# Tuning a minibinder against a DinB family protein

A tryptophan, the largest of the amino acids, sits on a helix of our target, a DinB family protein from Dyadobacter. The surface around it includes acidic helical side chains and a hydrophobic stretch leading into the C-terminal tail. The binder is an 87-residue miniprotein that meets this surface with its second and third helices. All structures and binding effects described here are computed predictions, and none has been measured.

Target sequence: MKEYFHRLFSFNDWANKSIIGCLIENNVRHEQIIKLTSHLLHAQHNWYKRLVNQQNDTPVWEVLPLEQMLAYSDKNTQQWLNYLQLHDENDFKRVISYFNLKGLHCSNEIQDILTHVVNHSTYHRGQVALFIREHGFAPPSTDQIMYATLFSKTFE

Starting binder: SRAEDRLIREFERDLRAIREEARQVPPDDVFNFKRLYMRAQGLLVRIVEAIWGSDNPRFIRQLRRLARRVRRLIRRLARKTAAAKAS

Modelled complex:
């Protein structure tokens, strides 16, 4: 399970950076695209803050400058991979409590939060890819099976 | 086919463009080395998609050779990025 989550977050990093790289290379700065891409990065950071019991003041819809997104994505992933390295399956079954964005008290197993972080990014990458296409650019392929193919020892 | 040959030339042109731009990046420019690294990975994705979409053995062999060249560029850009961070 620990190795699975490590691979899943490594996929998520590659996929997020593939989207960001596309935006940079094509100078795509449309408001909705930048806002959605900023959101998926902030959400990943904010979930980490909840997990480590730190107060989070960053609004989830705050706009990031495009030039900062690669470094921010790197930092987010390093925090999560470090967490995964230091913990195991017993830790992942532990329940944490927090208040959601509506102020409601919530409790979830850490393993469901880990899955949610990646699924949430996948959801919003789909939205970003649709808007990239609507604006006349070719969105990158970010399918998990493409990631598995690129980083499989058997591909070469 | 003519379409297959055209696609190979397009990929080769894209590879050369990434190499040329990388030579112009200052050694301490982490941002641009990371950007080119991601661009090279994007090229590799397109090559793999072309392999998946073909049943022509000659074309697939050409694409696999090109993919190996792109992988070498990706590794070089990763080293350049690491060196830029250290400067």
């Amino acid at each position: 399970m620990k190795e699975y989550f490590h691979r899943l977050f490594s996929f998520n990093d590659w996929a997020n950076k593939s989207i960001i790289g596309c935006l940079i290379e094509n100078n795509v700065r449309h408001e909705q695209i930048i806002k959605l891409t900023s959101h998926l990065l902030h959400a990943q950071h904010n979930w980490y803050k909840r997990l480590v019991n730190q107060q989070n003041d960053t609004p989830v819809w705050e706009v990031l400058p495009l030039e900062q997104m690669l470094a921010y994505s790197d930092k987010n992933t390093q925090q999560w991979l470090n967490y995964l390295q230091l913990h195991d399956e017993n830790d992942f079954k532990r329940v944490i409590s927090y208040f959601n964005l509506k102020g409601l008290h919530c409790s979830n197993e850490i393993q469901d939060i880990l899955t949610h972080v990646v699924n949430h990014s996948t959801y919003h990458r789909g939205q970003v890819a649709l808007f990239i296409r609507e604006h006349g650019f070719a969105p990158p392929s970010t399918d998990q099976i493409m990631y598995a193919t690129l980083f499989s020892k058997t591909f070469e | 086919s003519r379409a297959e040959d055209r696609l190979i030339r397009e990929f080769e042109r894209d590879l050369r463009a990434i190499r040329e731009e990388a030579r112009q990046v200052p050694p301490d420019d982490v941002f641009n080395f990371k950007r080119l690294y991601m661009r090279a990975q994007g090229l590799l994705v397109r090559i793999v998609e072309a392999i998946w979409g073909s049943d022509n053995p000659r074309f697939i062999r050409q694409l696999r050779r090109l993919a190996r060249r792109v992988r070498r560029l990706i590794r070089r850009l990763a080293r350049k990025t690491a060196a830029a961070k250290a400067s």

Each round mutates the parent sequence, meaning the best design so far, and is judged against it.

## Helix 3 and the target's tail

Round 1 tests A17E/R71K. Binder A17, on helix 1, has no lasting target contact. R71, on helix 3, hydrogen-bonds to the backbone of target L150, rests against F155 and forms a salt bridge with E156. The predicted verdict is an equivalent binder, so the parent stays. E17 remains off the interface, while K71 touches F155 and hydrogen-bonds to the backbone of F155 and E156, which may compensate for arginine's lost contacts.

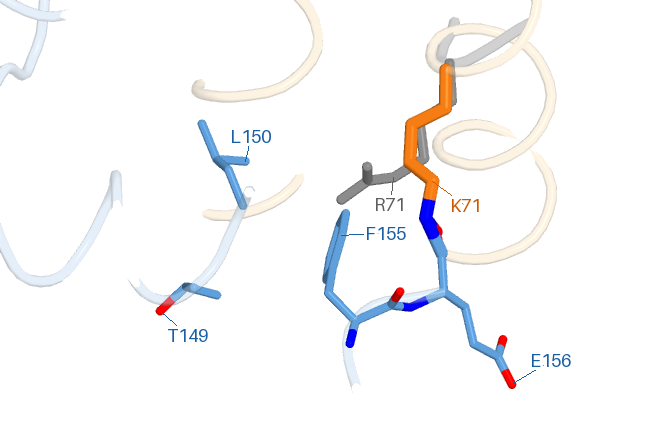
R71K beside target L150, F155 and E156, with the old side chain gray, the new one orange and target residues blue. Here and below, any dashes link polar atoms that lie close in one sampled model; only those that persist from model to model count as bonds in the text.

Round 2 makes R71K alone, replacing the same arginine beside target L150, F155 and E156. The computed effect on binding is neutral. Here lysine keeps only the contact with F155, suggesting that arginine's polar interactions add little.

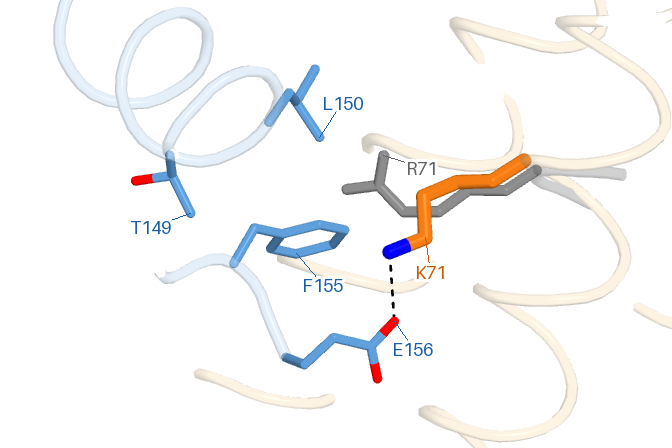
R71K with target T149, L150, F155 and E156.

Round 3 tries R68K, at a helix 3 arginine that leans on target E156. No change in binding is predicted. K68 has no steady partner, and binder R71 loses its salt bridge to E156. Pairing with this terminal glutamate seems dispensable, perhaps because chain ends tend to be mobile and well solvated.

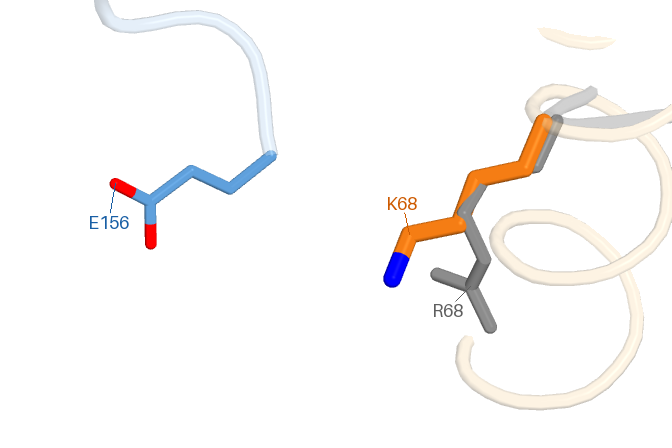
R68K with target E156.

## Helix 2 and the surface around E25

Round 4 combines R35E/M38I/Q41L/R68E. On binder helix 2, R35 touches target I24 and forms a salt bridge with E25, M38 lies against K17 and S18, and Q41 grazes W14 and F151. On helix 3, R68 meets E156. Under these mutations, predicted binding is worse.

E35 keeps I24 but loses E25, I38 touches K17 and L70, and L41 stays marginal. E68 disengages and the R71 salt bridge disappears, although binder V45 gains target L150. Repulsion between the new glutamates and an acidic surface is a plausible cause, but no mutation is isolated.

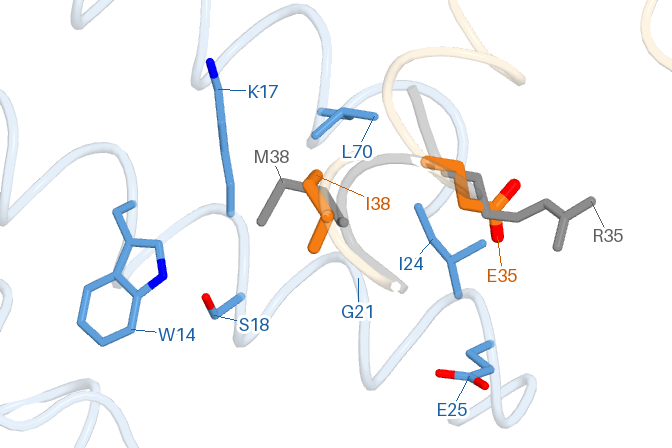
M38I and R35E with target K17, S18, I24, E25 and L70.

Round 5 introduces K34E/R35Q/M38A/R39K. Binder K34 forms a salt bridge with target D74, R35 and R39 pair with E25, and M38 covers K17 and S18. This variant is expected to bind far less avidly than the parent sequence. It has no reliable modelled placement, so its contacts cannot be read. Reducing positive charge while shrinking residue 38 probably removes too much complementarity at once.

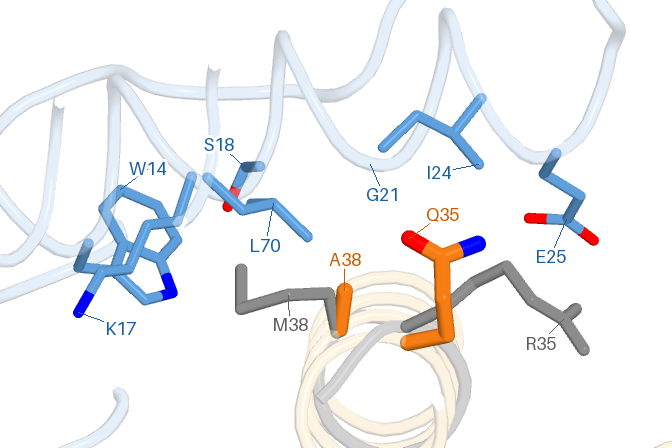
R35Q and M38A with target K17, S18, I24 and E25.

Round 6 tests R39I/V48L/E49R/R71K. Binder R39 pairs with target E25, V48 sits against M146 and F155, E49 brushes S141 and M146, and R71 meets the tail. The predicted verdict is a severely impaired binder, with no dependable docking geometry. Since R71K alone is neutral, suspicion falls on the helix 2 mutations, which remove a salt bridge, enlarge a contacting side chain and reverse a charge.

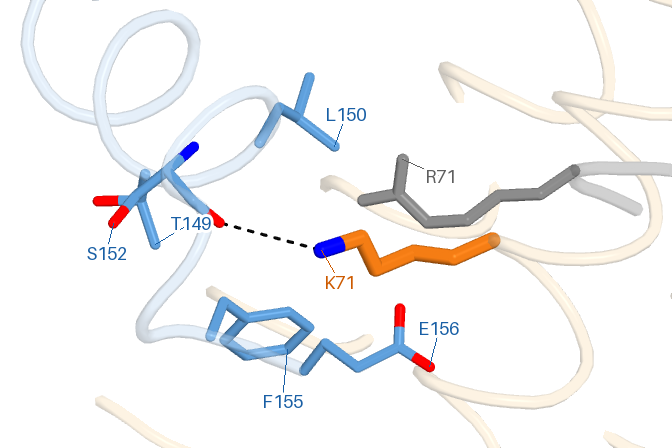
R71K with target L150, S152, F155 and E156.

Round 7 makes F31Y/R35K/M38T/R71H. Binder F31 lies against target I24 and E67, R35 against I24 and E25, M38 against K17 and S18, and R71 along the tail. The computed effect is strongly detrimental, and the complex is too uncertain to interpret. Keeping a positive charge at position 35 does not suffice in this combination, though any of the mutations could contribute.

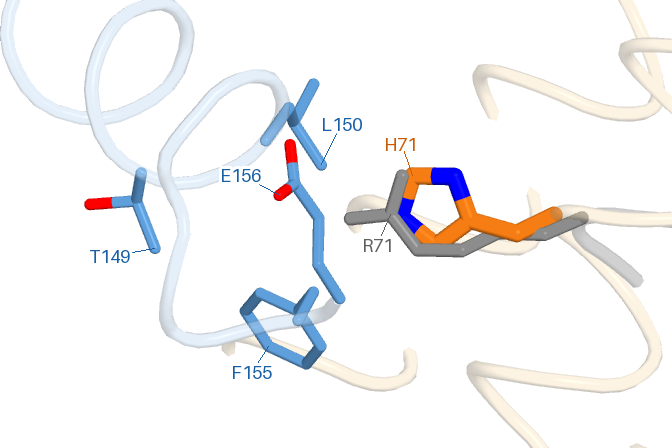
R71H with target T149, L150, F155 and E156.

Round 8 makes only R35Y, replacing the arginine that touches target I24 and pairs with E25. The predicted change in binding is a large decrease, and the binder no longer settles convincingly on the target. This isolates position 35. Arginine probably suits it by offering a flexible stem to I24 and a charged tip to E25. Tyrosine's rigid bulk may matter as well as the lost charge, since the variant containing R35E still docks.

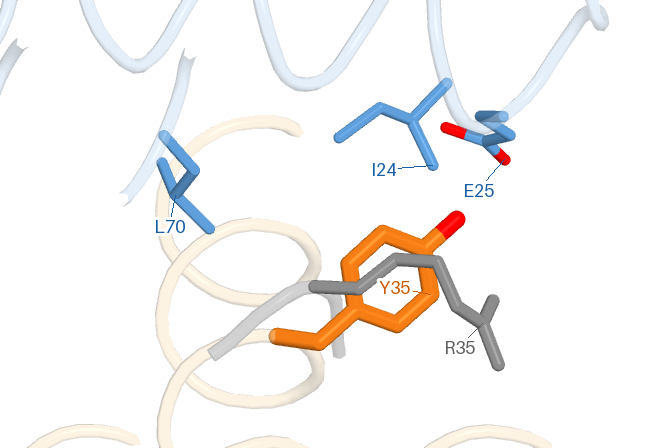
R35Y with target I24, E25 and L70.

Round 9 pairs R35F/Q41N, changing that same arginine and the glutamine that skims target W14 and F151. Under this pair, modelled binding is far worse, with no trustworthy arrangement to inspect. Phenylalanine likely shares tyrosine's problem, although a cost from Q41N cannot be excluded. The starting design is still the parent.

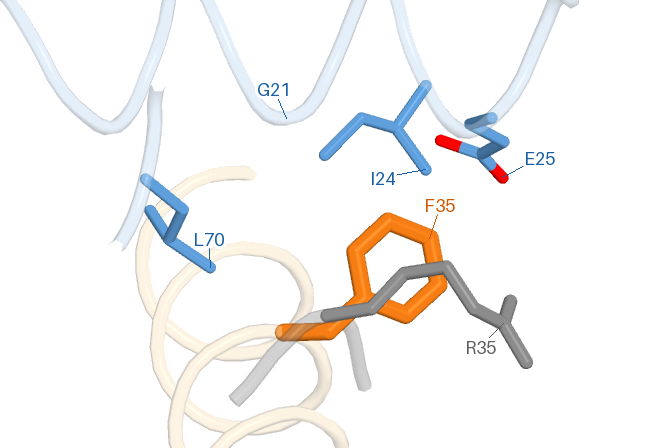
R35F with target G21, I24, E25 and L70.

## The binder's helices and the surface around W14

Round 10 tries G42A/K85E. Neither binder G42, on helix 2, nor K85, on helix 3, has a persistent target contact. The variant is predicted to bind more avidly and becomes the parent sequence. Neither new residue engages the target, and the R71 salt bridge to E156 is lost, so the contacts do not explain the gain. Alanine favors helices more than glycine does and might steady helix 2, but its effect cannot be separated from that of K85E.

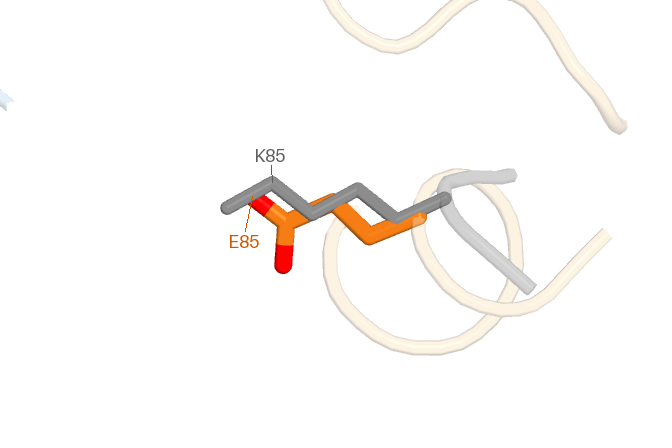
K85E, with no target residue near enough to draw.

Round 11 makes M38W, at the methionine lying over target K17 and S18. The predicted verdict is an improved binder, and the mutation is carried forward. W38 retains those neighbors and also reaches target W14 and L70. Its broad ring probably fills space between target helices that smaller side chains leave open, consistent with the poorer combinations containing isoleucine, alanine or threonine here.

Elsewhere, binder V45 gains target S141 and R64 gains E156. Binder K34 loses its salt bridge to D74, and R35 sits less snugly against E25 while keeping the charge pairing.

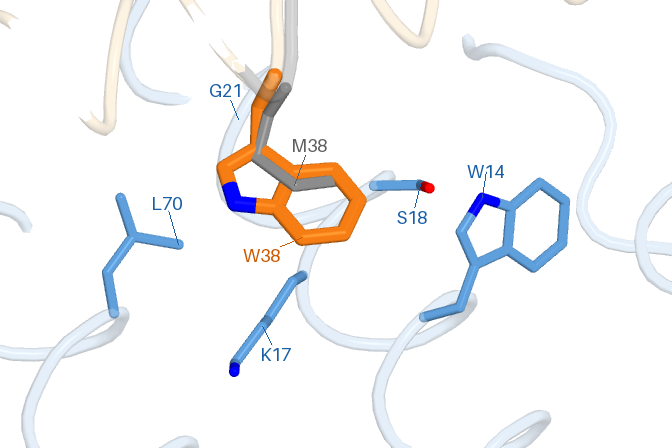
M38W with target W14, K17, S18 and L70.

Round 12 combines Q41M/V45T/G53A/I74L. In the current parent, binder Q41 hydrogen-bonds to target W14 and V45 touches S141 and M146, while G53 and I74 have no regular target partners. The computed effect is favorable, and all four mutations enter the parent sequence.

M41 trades the hydrogen bond for nonpolar contact with W14, and T45 keeps M146. Further along helix 2, V48 gains target L150, E49 gains M146 and I51 gains F155. The helix may now sit more closely against the hydrophobic stretch, though no single mutation can take the credit.

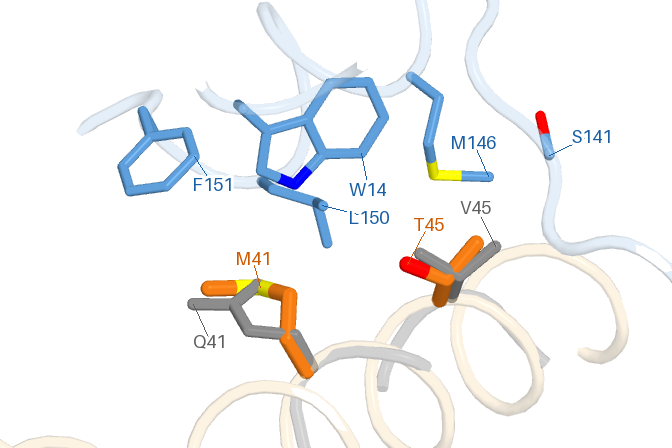
V45T and Q41M with target W14, S141, M146, L150 and F151.

## The first half of helix 2

Round 13 tests F31Y/R39Y. Binder F31 contacts target I24 and E67, and R39 forms a salt bridge with E25. The predicted change in binding is a decrease, so the parent stays. Y31 keeps E67 but loses I24, and Y39 touches E25 without pairing charges. Either loss could be responsible. A like-charge approach between binder E85 and target D74 also disappears, apparently without making up the difference.

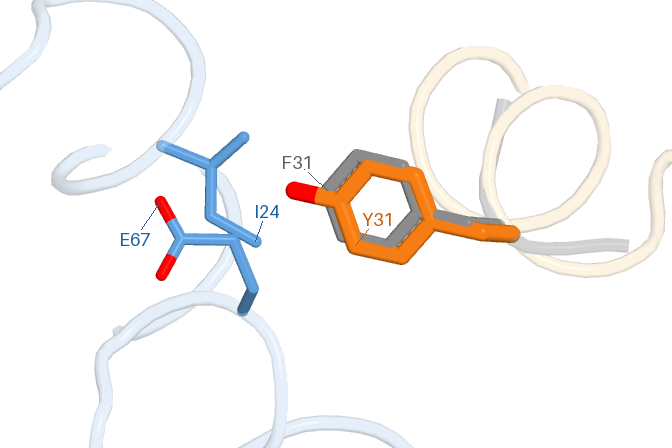
F31Y with target I24 and E67.

Round 14 makes R35D/M41I, where binder R35 meets target I24 and E25, and M41 rests on W14. Under these mutations, predicted binding is far worse, and no credible bound position emerges. Aspartate would put a short, negative side chain near E25, in keeping with the setbacks whenever R35 is replaced. Branched isoleucine may also fit W14 less well.

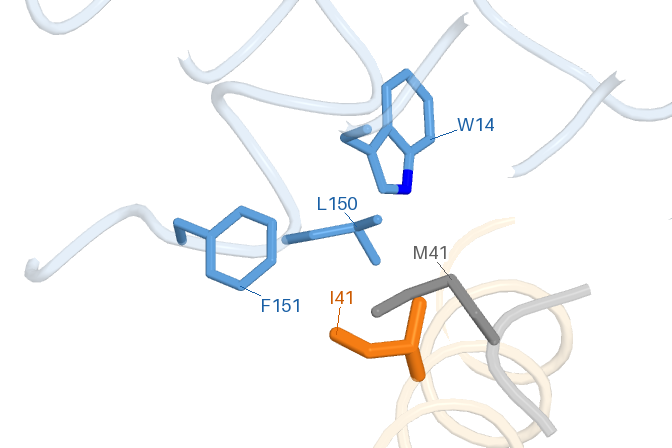
M41I with target W14, L150 and F151.

## The M146 patch and helix 3

Round 15 tries T45I/R64F. Binder T45 touches target M146, while R64, on helix 3, only just reaches E156. The variant is expected to bind about as well as the parent sequence and is not kept. I45 contacts W14, S141 and M146, and F64 finds F155. However, binder E49 loses M146, I51 loses F155, and E85 no longer approaches D74. The gains and losses may simply cancel.

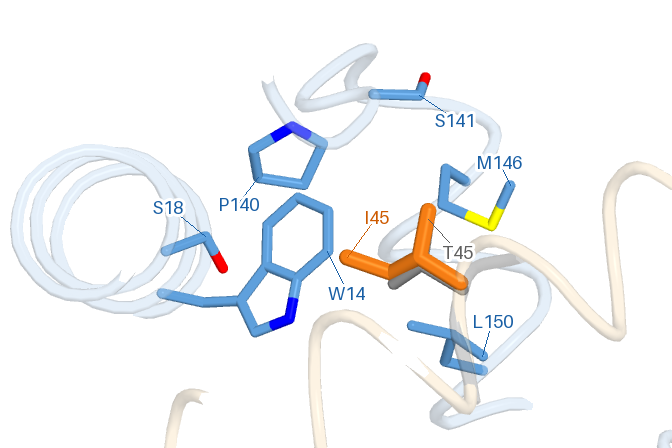
T45I with target W14, S141, M146 and L150.

Round 16 introduces V48A/R71A. Binder V48 nestles among target M146, L150 and F155, while R71 hydrogen-bonds to the L150 backbone and touches F155. The predicted verdict is an equivalent binder, leaving the parent unchanged. A48 keeps M146 and F155, whereas A71 disengages. Binder I51 loses F155, but L44 picks it up and R68 reaches E156. The target's tail seems able to settle against alternative partners.

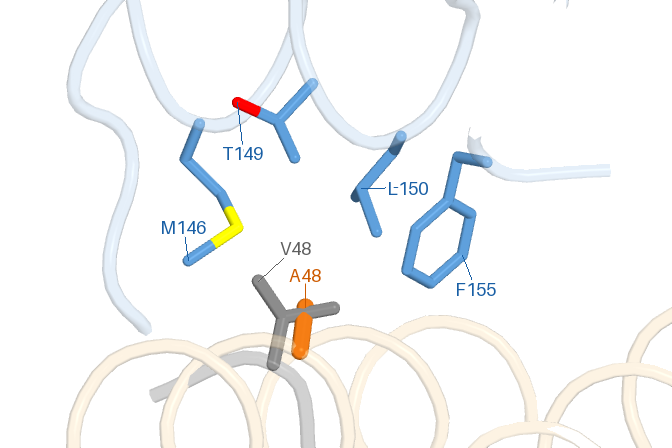
V48A with target M146, T149, L150 and F155.

Round 17 makes T81V, at a helix 3 threonine with no sustained target contact. The computed effect is neutral, and the mutation is not retained. Valine also stays off the interface, which probably explains why exchanging a hydroxyl for a methyl matters so little.

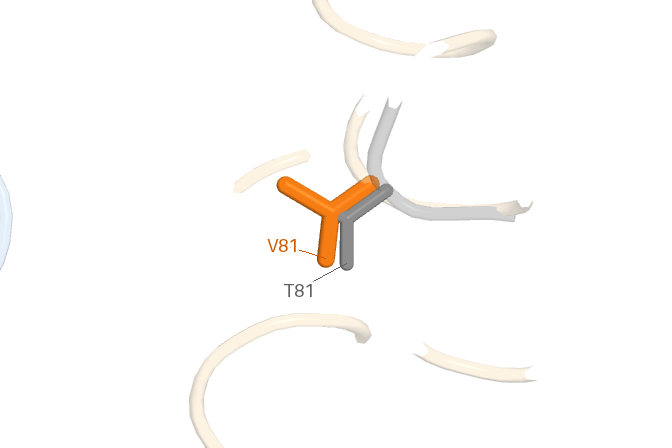
T81V, with no target residue close enough to show.

## The whole interface

The best design is the parent established in round 12, carrying M38W/Q41M/G42A/V45T/G53A/I74L/K85E. It is predicted to bind far better than the starting design, and its interface is modelled with confidence.

Final binder: SRAEDRLIREFERDLRAIREEARQVPPDDVFNFKRLYWRAMALLTRIVEAIWASDNPRFIRQLRRLARRVRRLLRRLARKTAAAEAS

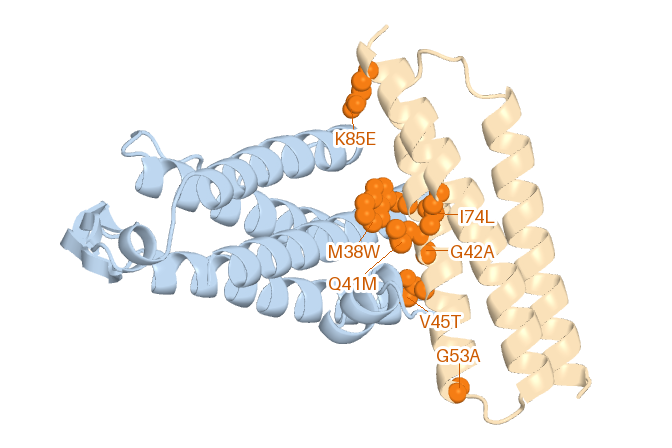
The final complex, with the target pale blue, the binder pale orange and side chains that differ from the start as orange spheres.

The predictions favor a binder whose helix 2 presents positive charge to target E25 and nonpolar surface from W14 to the M146 patch. The clearest evidence, from single mutations, supports arginine at binder position 35, beside I24 and E25, and tryptophan at 38, spanning W14, K17, S18 and L70. Phenylalanine at 31, arginine at 39 and methionine at 41 are also favored, but only on evidence from combinations. The same caution applies to replacing the helical glycines at 42 and 53 with alanine.

Binder L44, T45, V48, I51 and W52 provide a largely nonpolar face for target I145, M146, T149, L150 and F155. Modelled binding tolerates some variation in size at 45 and 48, and depends little on R71 or on salt bridges to target E156. The predictions argue against aromatic or acidic residues at 35, against combinations that shrink residue 38, and against stripping positive charge from the surface facing E25.